Biochemist: An arginine sits in a loop of our target, a FeoA domain-containing protein from Simiduia. How does the starting nanobody meet it?

The target sequence is MTLDQLKIRQTARVVAINSNSQVLQSQCAQLGIAPGAPIEVMHKALGRGPMQAKVQGALYAIRPEDAANIEVALA

The starting nanobody is QVQLQESGGGLVQAGGSLRLSCAASGSTISTYDVGWYRQAPGKQRELVAAIYTDGSTDYANSVKGRFTISRDNAANTVYLQMNSLKPEDTAVYYCNVGRFIGIFQYEEYWGQGTQVTVSS

Modelled complex:
Amino acid sequence: MTLDQLKIRQTARVVAINSNSQVLQSQCAQLGIAPGAPIEVMHKALGRGPMQAKVQGALYAIRPEDAANIEVALA
Amino acid sequence: QVQLQESGGGLVQAGGSLRLSCAASGSTISTYDVGWYRQAPGKQRELVAAIYTDGSTDYANSVKGRFTISRDNAANTVYLQMNSLKPEDTAVYYCNVGRFIGIFQYEEYWGQGTQVTVSS
Repeated sequence: MTLDQLKIRQTARVVAINSNSQVLQSQCAQLGIAPGAPIEVMHKALGRGPMQAKVQGALYAIRPEDAANIEVALA
Repeated sequence: QVQLQESGGGLVQAGGSLRLSCAASGSTISTYDVGWYRQAPGKQRELVAAIYTDGSTDYANSVKGRFTISRDNAANTVYLQMNSLKPEDTAVYYCNVGRFIGIFQYEEYWGQGTQVTVSS
């Protein structure tokens, strides 16, 4: 499943970053959004607005299209 | 940096019309996605309408066909035309602008809100 499919306050672990974007791949790696990392969805805006995810105590605004490229598995 | 001021709210009879304006200052809003939200007493804030930088729009199902969002970038202003108003539309209406300023970084600003009251 992908990060955009998580429910608010649902936790998972990152499986893969399935994107050809080198910027997305590099930023995920720098921030610890990498295979095995726990991740929690804190908020989802309506429409094309951001979702907010928590990784290692930090909050990140994530585009819906980027969230669809972050593969996760329920913990 | 961006200040938003809503105007155009008020008391209106059911079936009537109002036009809300959201005037932005401090910076141009042409690179922001813009949304109108509303909150009735005791309810959660909900998205009413959005207009995106590519010109596309989204509407809540409860307002489709009655409300129209538009943008005037030269005037740095966004509008919400509200027709066929119902008592259920009674709420405080908020303007919001937002954009990504980095891969995982989002900038947004909210207005103070304007009251819309629809009497039967």

Structural biologist: All structures and outcomes here are computed, and none is measured. Numbering runs sequentially along each chain, with no antibody scheme. That arginine, Arg48, meets the binder's CDR2 through a salt bridge with Asp54 and hydrogen bonds with Tyr52 and Ser56. In CDR3, Phe100 lies against target Pro50 and Ala61 to Arg63, Ile103 meets target Val23 and Gln27, and Phe104 occupies a largely hydrophobic patch between helix and strand.

Biochemist: What does the first trial, S56R/F104L, do?

Structural biologist: It is predicted to weaken binding greatly, and no reliable pose emerges. Binder Phe104 normally touches target Leu24, Leu31, Ile33 and Tyr60, among others. Leucine may underfill that patch, and binder Arg56 may repel target Arg48, but the effects cannot be separated. The starting design remains the incumbent, our best so far.

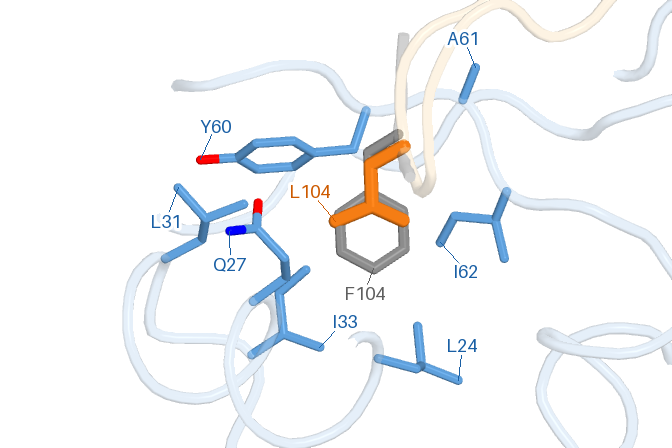
F104L near target Leu24, Leu31 and Tyr60, with the old side chain gray, the new one orange and target residues blue. Each close-up shows one of several predicted models, with close polar atoms joined by dashes; the description keeps to bonds found in a majority of the models.

Biochemist: How about T53S/S56G/I103V/Y106R?

Structural biologist: The calculation favors it, and it becomes the incumbent. Binder Val103 adds target Leu24, Ile62 and Asp66, and its backbone hydrogen bond moves from Arg63 to Gln27. Binder Arg106 reaches target Ala61 as well as Pro50. Binder Gly56 gives up serine's hydrogen bond, while position 53 has no lasting contact either way. Elsewhere, binder Tyr52 and Asp58 gain bonds to the target loop's backbone, and Phe104 loses its backbone bond to Ala61. No single replacement can take the credit.

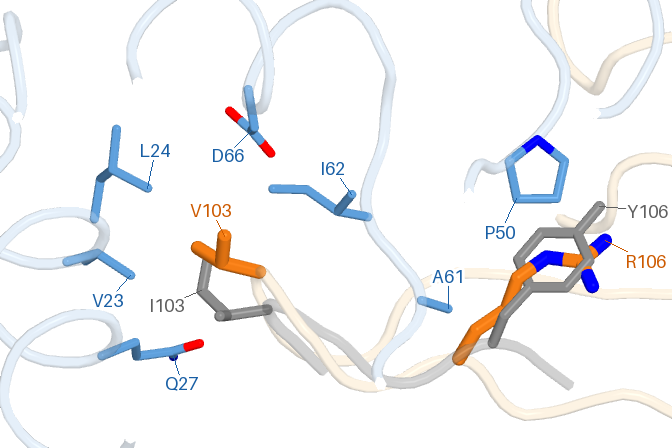
I103V and Y106R with target Leu24, Gln27, Pro50 and Ala61.

Biochemist: What happens with Y59M/V103E/F104T/Q105W?

Structural biologist: It is strongly disfavored by the calculation and has no dependable pose. Binder Tyr59 and Gln105 only graze the target, whereas Val103 and Phe104 cover its hydrophobic patch. Putting a charge and a small polar group there is plausibly costly, especially with target Asp66 near the glutamate.

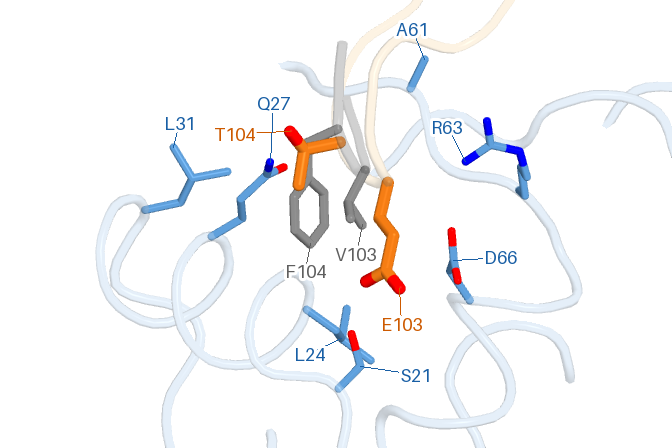
F104T and V103E overlaid on the earlier pose, with target Leu24, Leu31 and Asp66.

Biochemist: And V34A/F104W?

Structural biologist: This variant is predicted to bind more tightly, so both replacements carry forward. Binder Trp104 loses target Leu24 but keeps the rest of the patch, reaches Leu3 and Ile70, and restores the backbone bond with Ala61. The larger ring probably fills the space better. Binder position 34, in CDR1, makes no steady contact, though an indirect contribution is possible.

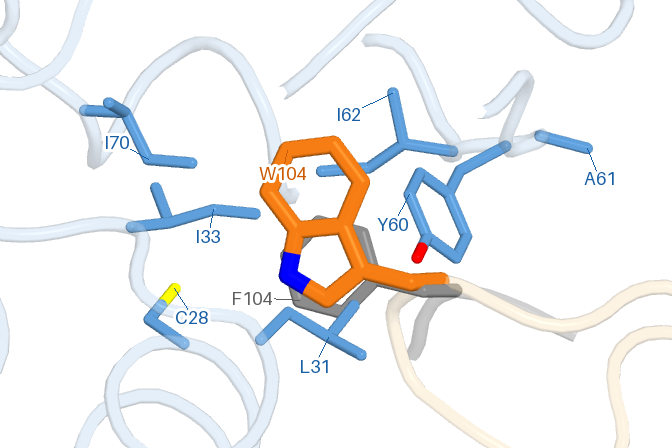
F104W among target Leu31, Tyr60, Ala61 and Ile70.

Biochemist: How does Y52K/Y59V/F100S/G102Q fare?

Structural biologist: Predicted binding is much weaker, and the binder cannot be placed with confidence. In the incumbent, Tyr52 hydrogen-bonds to the backbone of target Leu46, Arg48 and Gly49, and Phe100 covers target Pro50 and the nearby strand. Losing both rings may matter more than changing binder positions 59 and 102, which hardly meet the target.

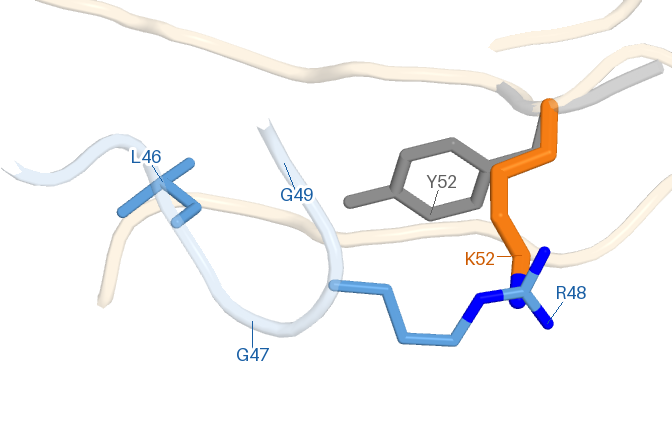
Y52K overlaid on the earlier pose, beside target Leu46 through Gly49.

Biochemist: What of V103I/R106Y?

Structural biologist: The calculation strongly disfavors it. Local contacts do not explain why: binder Ile103 adds target Val23, and Tyr106 touches target Pro50 and Ala61 just as arginine does. However, binder Tyr52 and Asp58 lose their bonds to the backbone of target Gly49 and Arg48, so the cost may arise in CDR2.

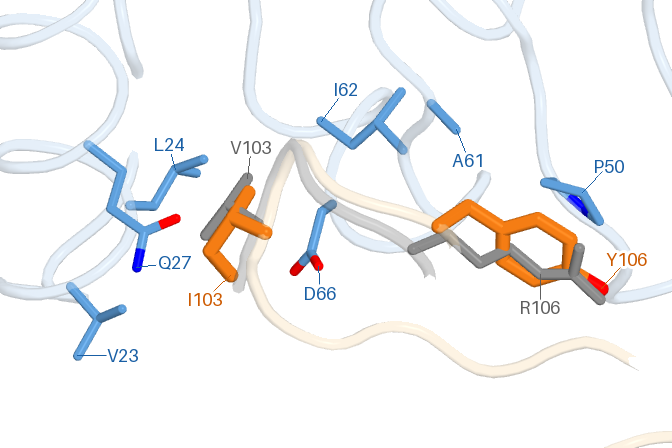
V103I and R106Y with target Val23, Gln27, Pro50 and Ala61.

Biochemist: The next trial is D58E/Y59F/G102Y/R106S. What is the outcome?

Structural biologist: It is predicted to bind far more weakly, without a settled pose. Lengthening binder Asp58 could disturb its bond to the target Arg48 backbone, and serine may fall short of the Pro50 surface that binder Arg106 covers. Tyrosine in place of Gly102 might also crowd CDR3.

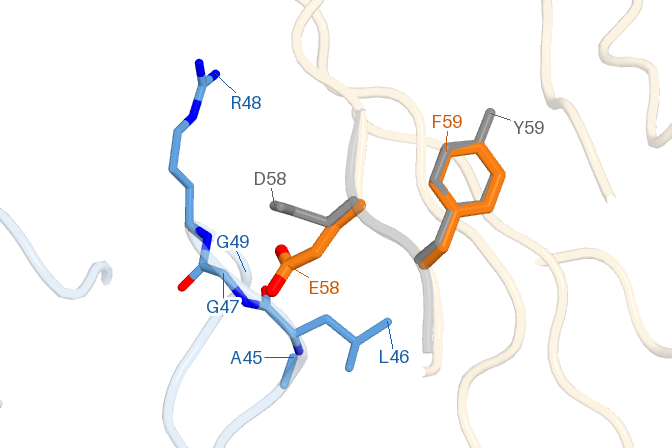
D58E and Y59F overlaid on the earlier pose, near target Leu46 and Arg48.

Biochemist: What does A34V/G102N/W104T/R106Y give?

Structural biologist: It is predicted to weaken binding sharply, leaving no trustworthy new contacts to read. Threonine is far too small to span target Leu3, Leu31, Tyr60 and Ile70 as binder Trp104 does. That is a likely cause, though the other replacements may contribute.

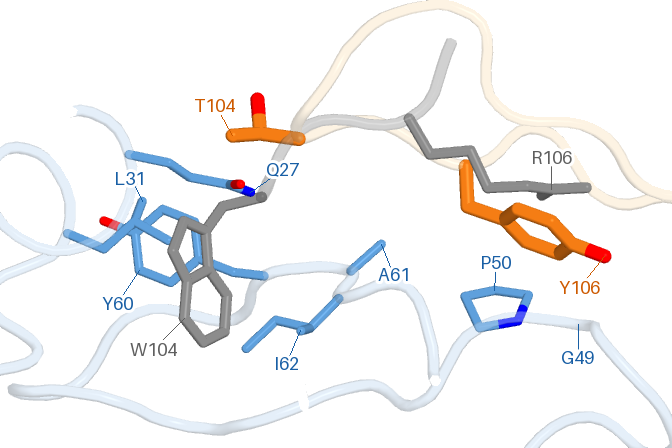
W104T and R106Y with target Leu31, Pro50, Tyr60 and Ile62.

Biochemist: And D58Y/R106F?

Structural biologist: This pair is heavily disfavored by the calculation, with the pose uncertain. Aromatic rings replace two charged binder residues: Asp58, which bonds to the target loop, and Arg106, which rests on target Pro50 and Ala61. Extra hydrophobic surface is apparently not enough here.

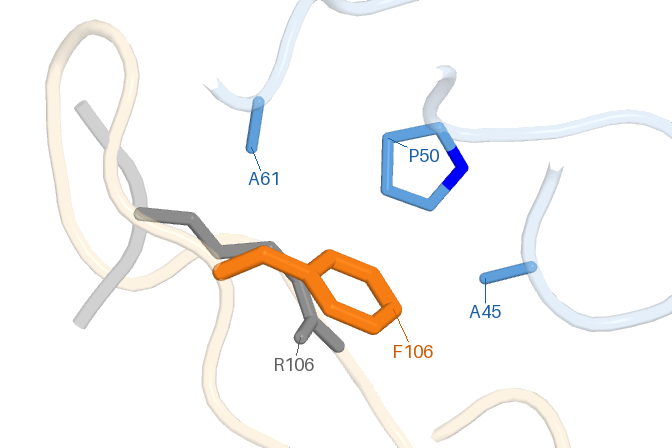
R106F beside target Ala45, Pro50 and Ala61.

Biochemist: How does F100I/R106K compare?

Structural biologist: It is predicted to bind much more weakly, and no clear pose forms. Binder Phe100 and Arg106 both lie against target Pro50 and Ala61. The replacements preserve hydrophobicity and charge but remove a flat ring and a flat guanidinium group, which suggests that shape matters at one or both positions.

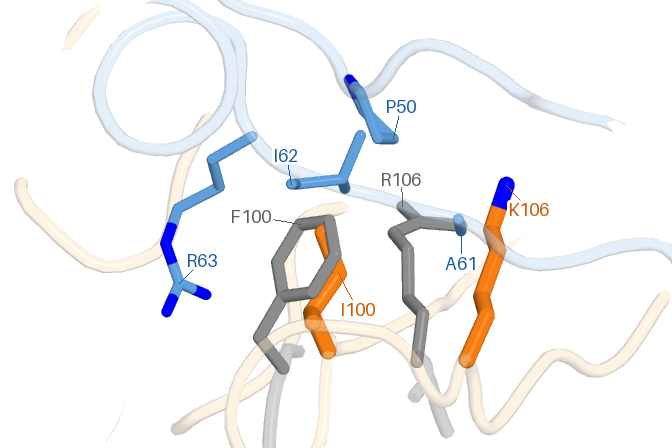
F100I and R106K with target Pro50, Ala61, Ile62 and Arg63.

Biochemist: What about Y59F/F100Q?

Structural biologist: It is disfavored by the calculation. Binder Gln100 hydrogen-bonds to the target Ala61 backbone and still touches Arg63, but loses the ring's packing against Pro50, Ala61 and Ile62. The new bond seems not to repay that loss. Binder position 59 only brushes target Leu46 with either ring.

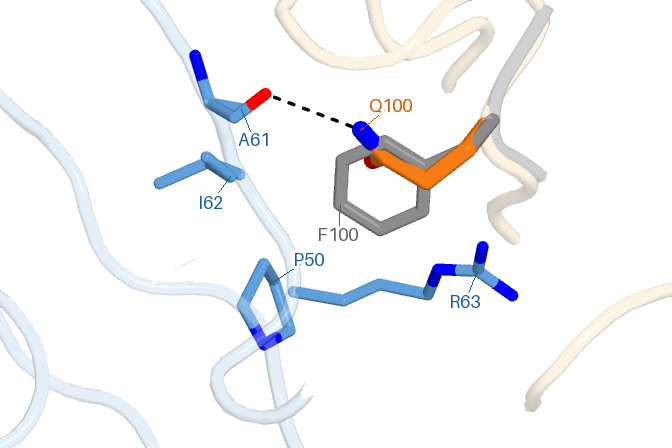
F100Q against target Pro50, Ala61, Ile62 and Arg63.

Biochemist: What happens with T57A/V103I?

Structural biologist: It is predicted to strengthen binding and becomes the incumbent. Binder Ile103 keeps valine's contacts and adds target Val23, while position 57 has no steady contact before or after. Framework Leu47 gains target Ala45, and binder Asp58 loses its bond to target Arg48. The extra methyl group may help against the helix, though it is not tested alone. Since V103I also appears in the disfavored V103I/R106Y, suspicion there falls on the tyrosine.

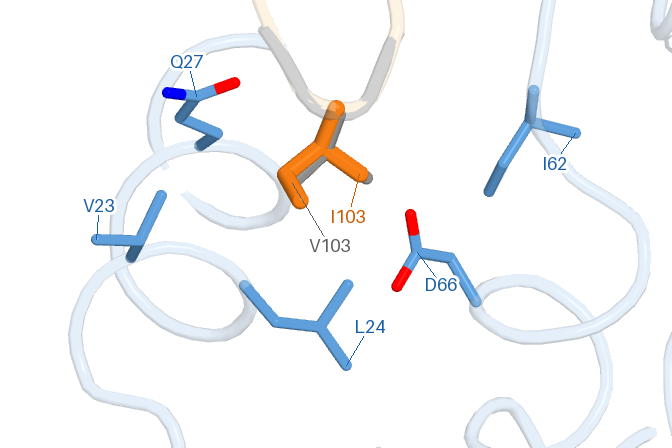
V103I with target Val23, Leu24, Gln27, Ile62 and Asp66.

Biochemist: And Y52F/F100I/I103N/R106D?

Structural biologist: The calculation disfavors it by a wide margin and finds no reliable pose. The binder loses the Tyr52 hydroxyl, a likely partner for the target loop's backbone, along with the Phe100 ring. It also puts polar Asn103 where target Val23 and Leu24 meet isoleucine, and reverses the charge at 106. Any of these could hurt.

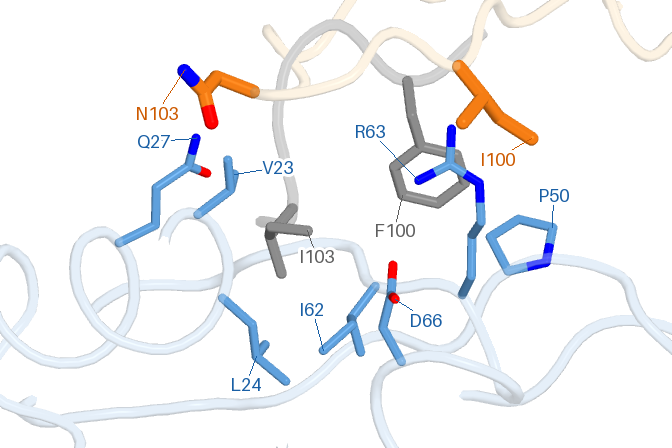
I103N and F100I overlaid on the earlier pose, with target Val23, Leu24, Pro50 and Ile62.

Biochemist: How does G56W/F100L do?

Structural biologist: Binding is predicted to be far weaker, with no convincing placement. Binder Gly56 just grazes target Arg48, and there may be no room for tryptophan. At binder position 100, leucine may cover target Pro50 and Arg63 less well than a flat ring.

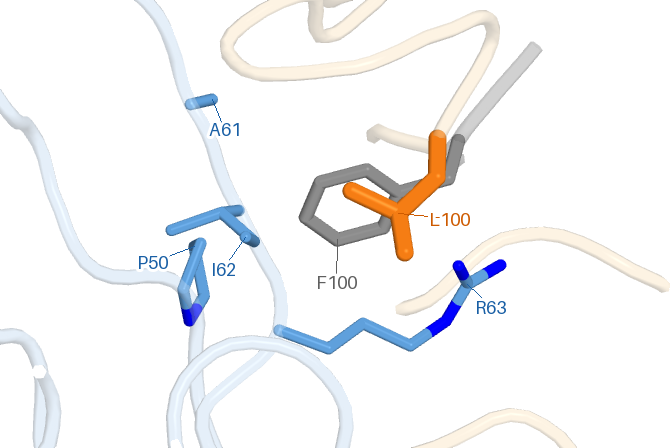
F100L overlaid on the earlier pose, near target Pro50 and Arg63.

Biochemist: What comes of D54T/I103L/W104I/R106F?

Structural biologist: It is predicted to weaken binding greatly, and the pose is unresolved. Threonine cannot make binder Asp54's salt bridge to target Arg48, and isoleucine lacks Trp104's reach across the hydrophobic patch. With both parts of the interface altered, blame cannot be assigned.

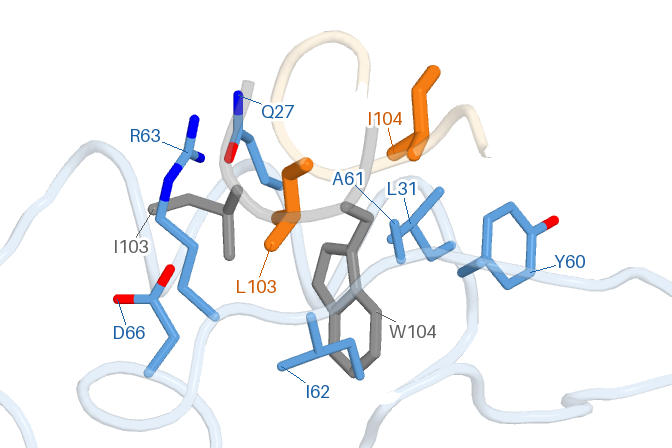
W104I and I103L with target Gln27, Leu31, Tyr60 and Ile62.

Biochemist: And D54Y/F100Y?

Structural biologist: This trial is strongly disfavored by the calculation, again without a firm pose. Binder position 54 loses the charge that pairs with target Arg48. Position 100 keeps its ring and gains a hydroxyl, but we cannot tell whether that alone would be tolerated.

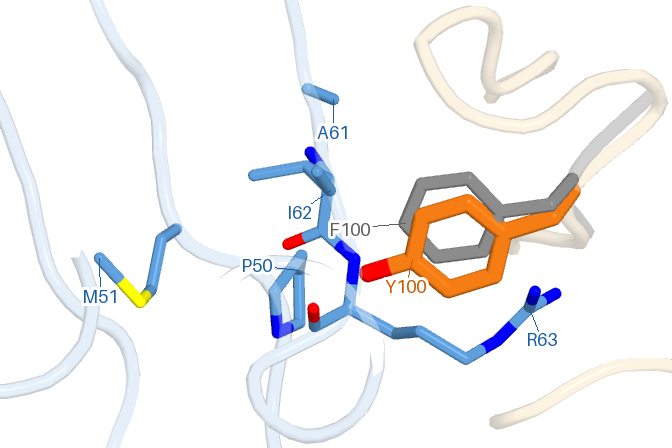
F100Y beside target Pro50, Met51, Ala61 and Arg63.

Biochemist: What does G56S/G102L do?

Structural biologist: It is predicted to bind more weakly, despite added contacts. Binder Ser56 and Asp58 regain hydrogen bonds to target Arg48, and Leu102 rests against target Gln27, while binder Leu47 loses target Ala45. The contacts do not readily explain the result; perhaps one or both glycines allow a useful backbone shape.

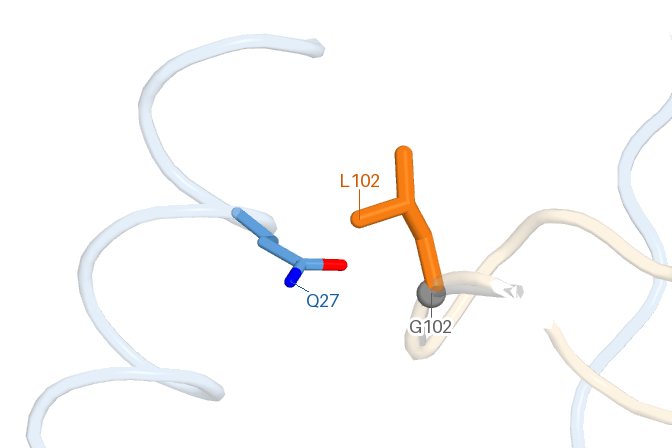
G102L beside target Gln27.

Biochemist: How about Y52R/G56Y/F100P/I103T?

Structural biologist: The calculation strongly disfavors it and yields no dependable pose. Binder Arg52 would put a positive charge beside target Arg48, where tyrosine normally packs. In CDR3, Pro100 removes the aromatic ring and constrains the backbone, and Thr103 offers the target helix less hydrophobic surface. All are plausible costs.

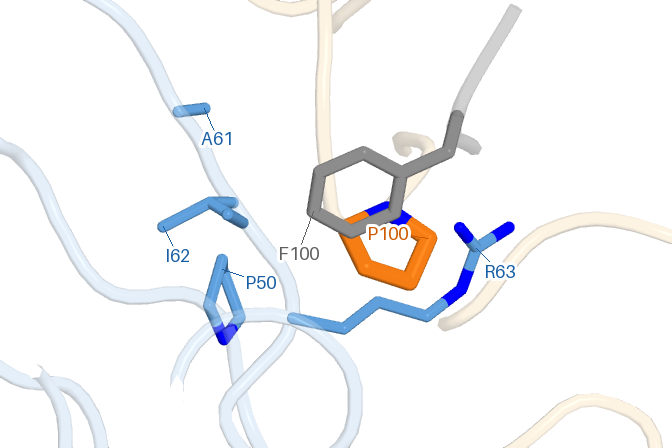
F100P overlaid on the earlier pose, with target Pro50, Ala61, Ile62 and Arg63.

Biochemist: Which design is best overall?

Structural biologist: The incumbent from the T57A/V103I trial, which is predicted to bind far more tightly than the start. It carries V34A/T53S/S56G/T57A/F104W/Y106R, with position 103 back at isoleucine.

Its sequence is QVQLQESGGGLVQAGGSLRLSCAASGSTISTYDAGWYRQAPGKQRELVAAIYSDGGADYANSVKGRFTISRDNAANTVYLQMNSLKPEDTAVYYCNVGRFIGIWQREEYWGQGTQVTVSS

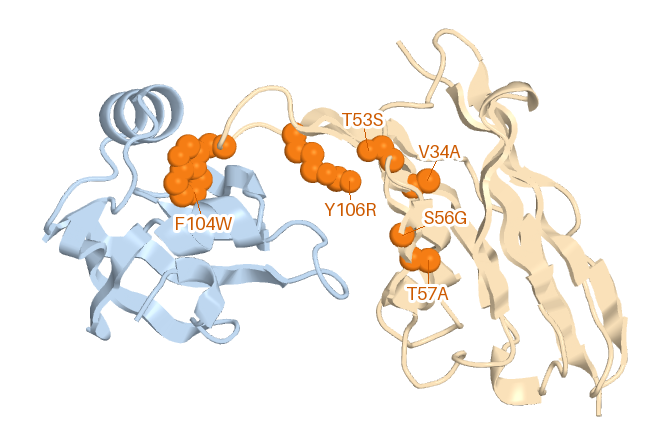
The whole final complex, with the target pale blue, the binder pale orange and side chains that differ from the start as orange spheres.

Biochemist: So what does this target want from a binder?

Structural biologist: The predictions favor a hydrophobic CDR3 surface. That means a large aromatic at 104, preferably tryptophan, for the patch around target Leu31, Tyr60 and Ile70, and isoleucine or valine at 103 against the helix. Binder Phe100 and Arg106 cover target Pro50 and Ala61. For the target's Arg48 loop, they favor binder Asp54 for the salt bridge and Tyr52 for hydrogen bonds to the backbone, with framework Leu47 against target Ala45 and Leu46.

They disfavor variants that shrink binder position 104, make 103 polar, replace Tyr52, Asp54, Phe100 or Arg106, or enlarge the glycines at 56 and 102. Every trial combines replacements, so these preferences for individual positions remain inferences.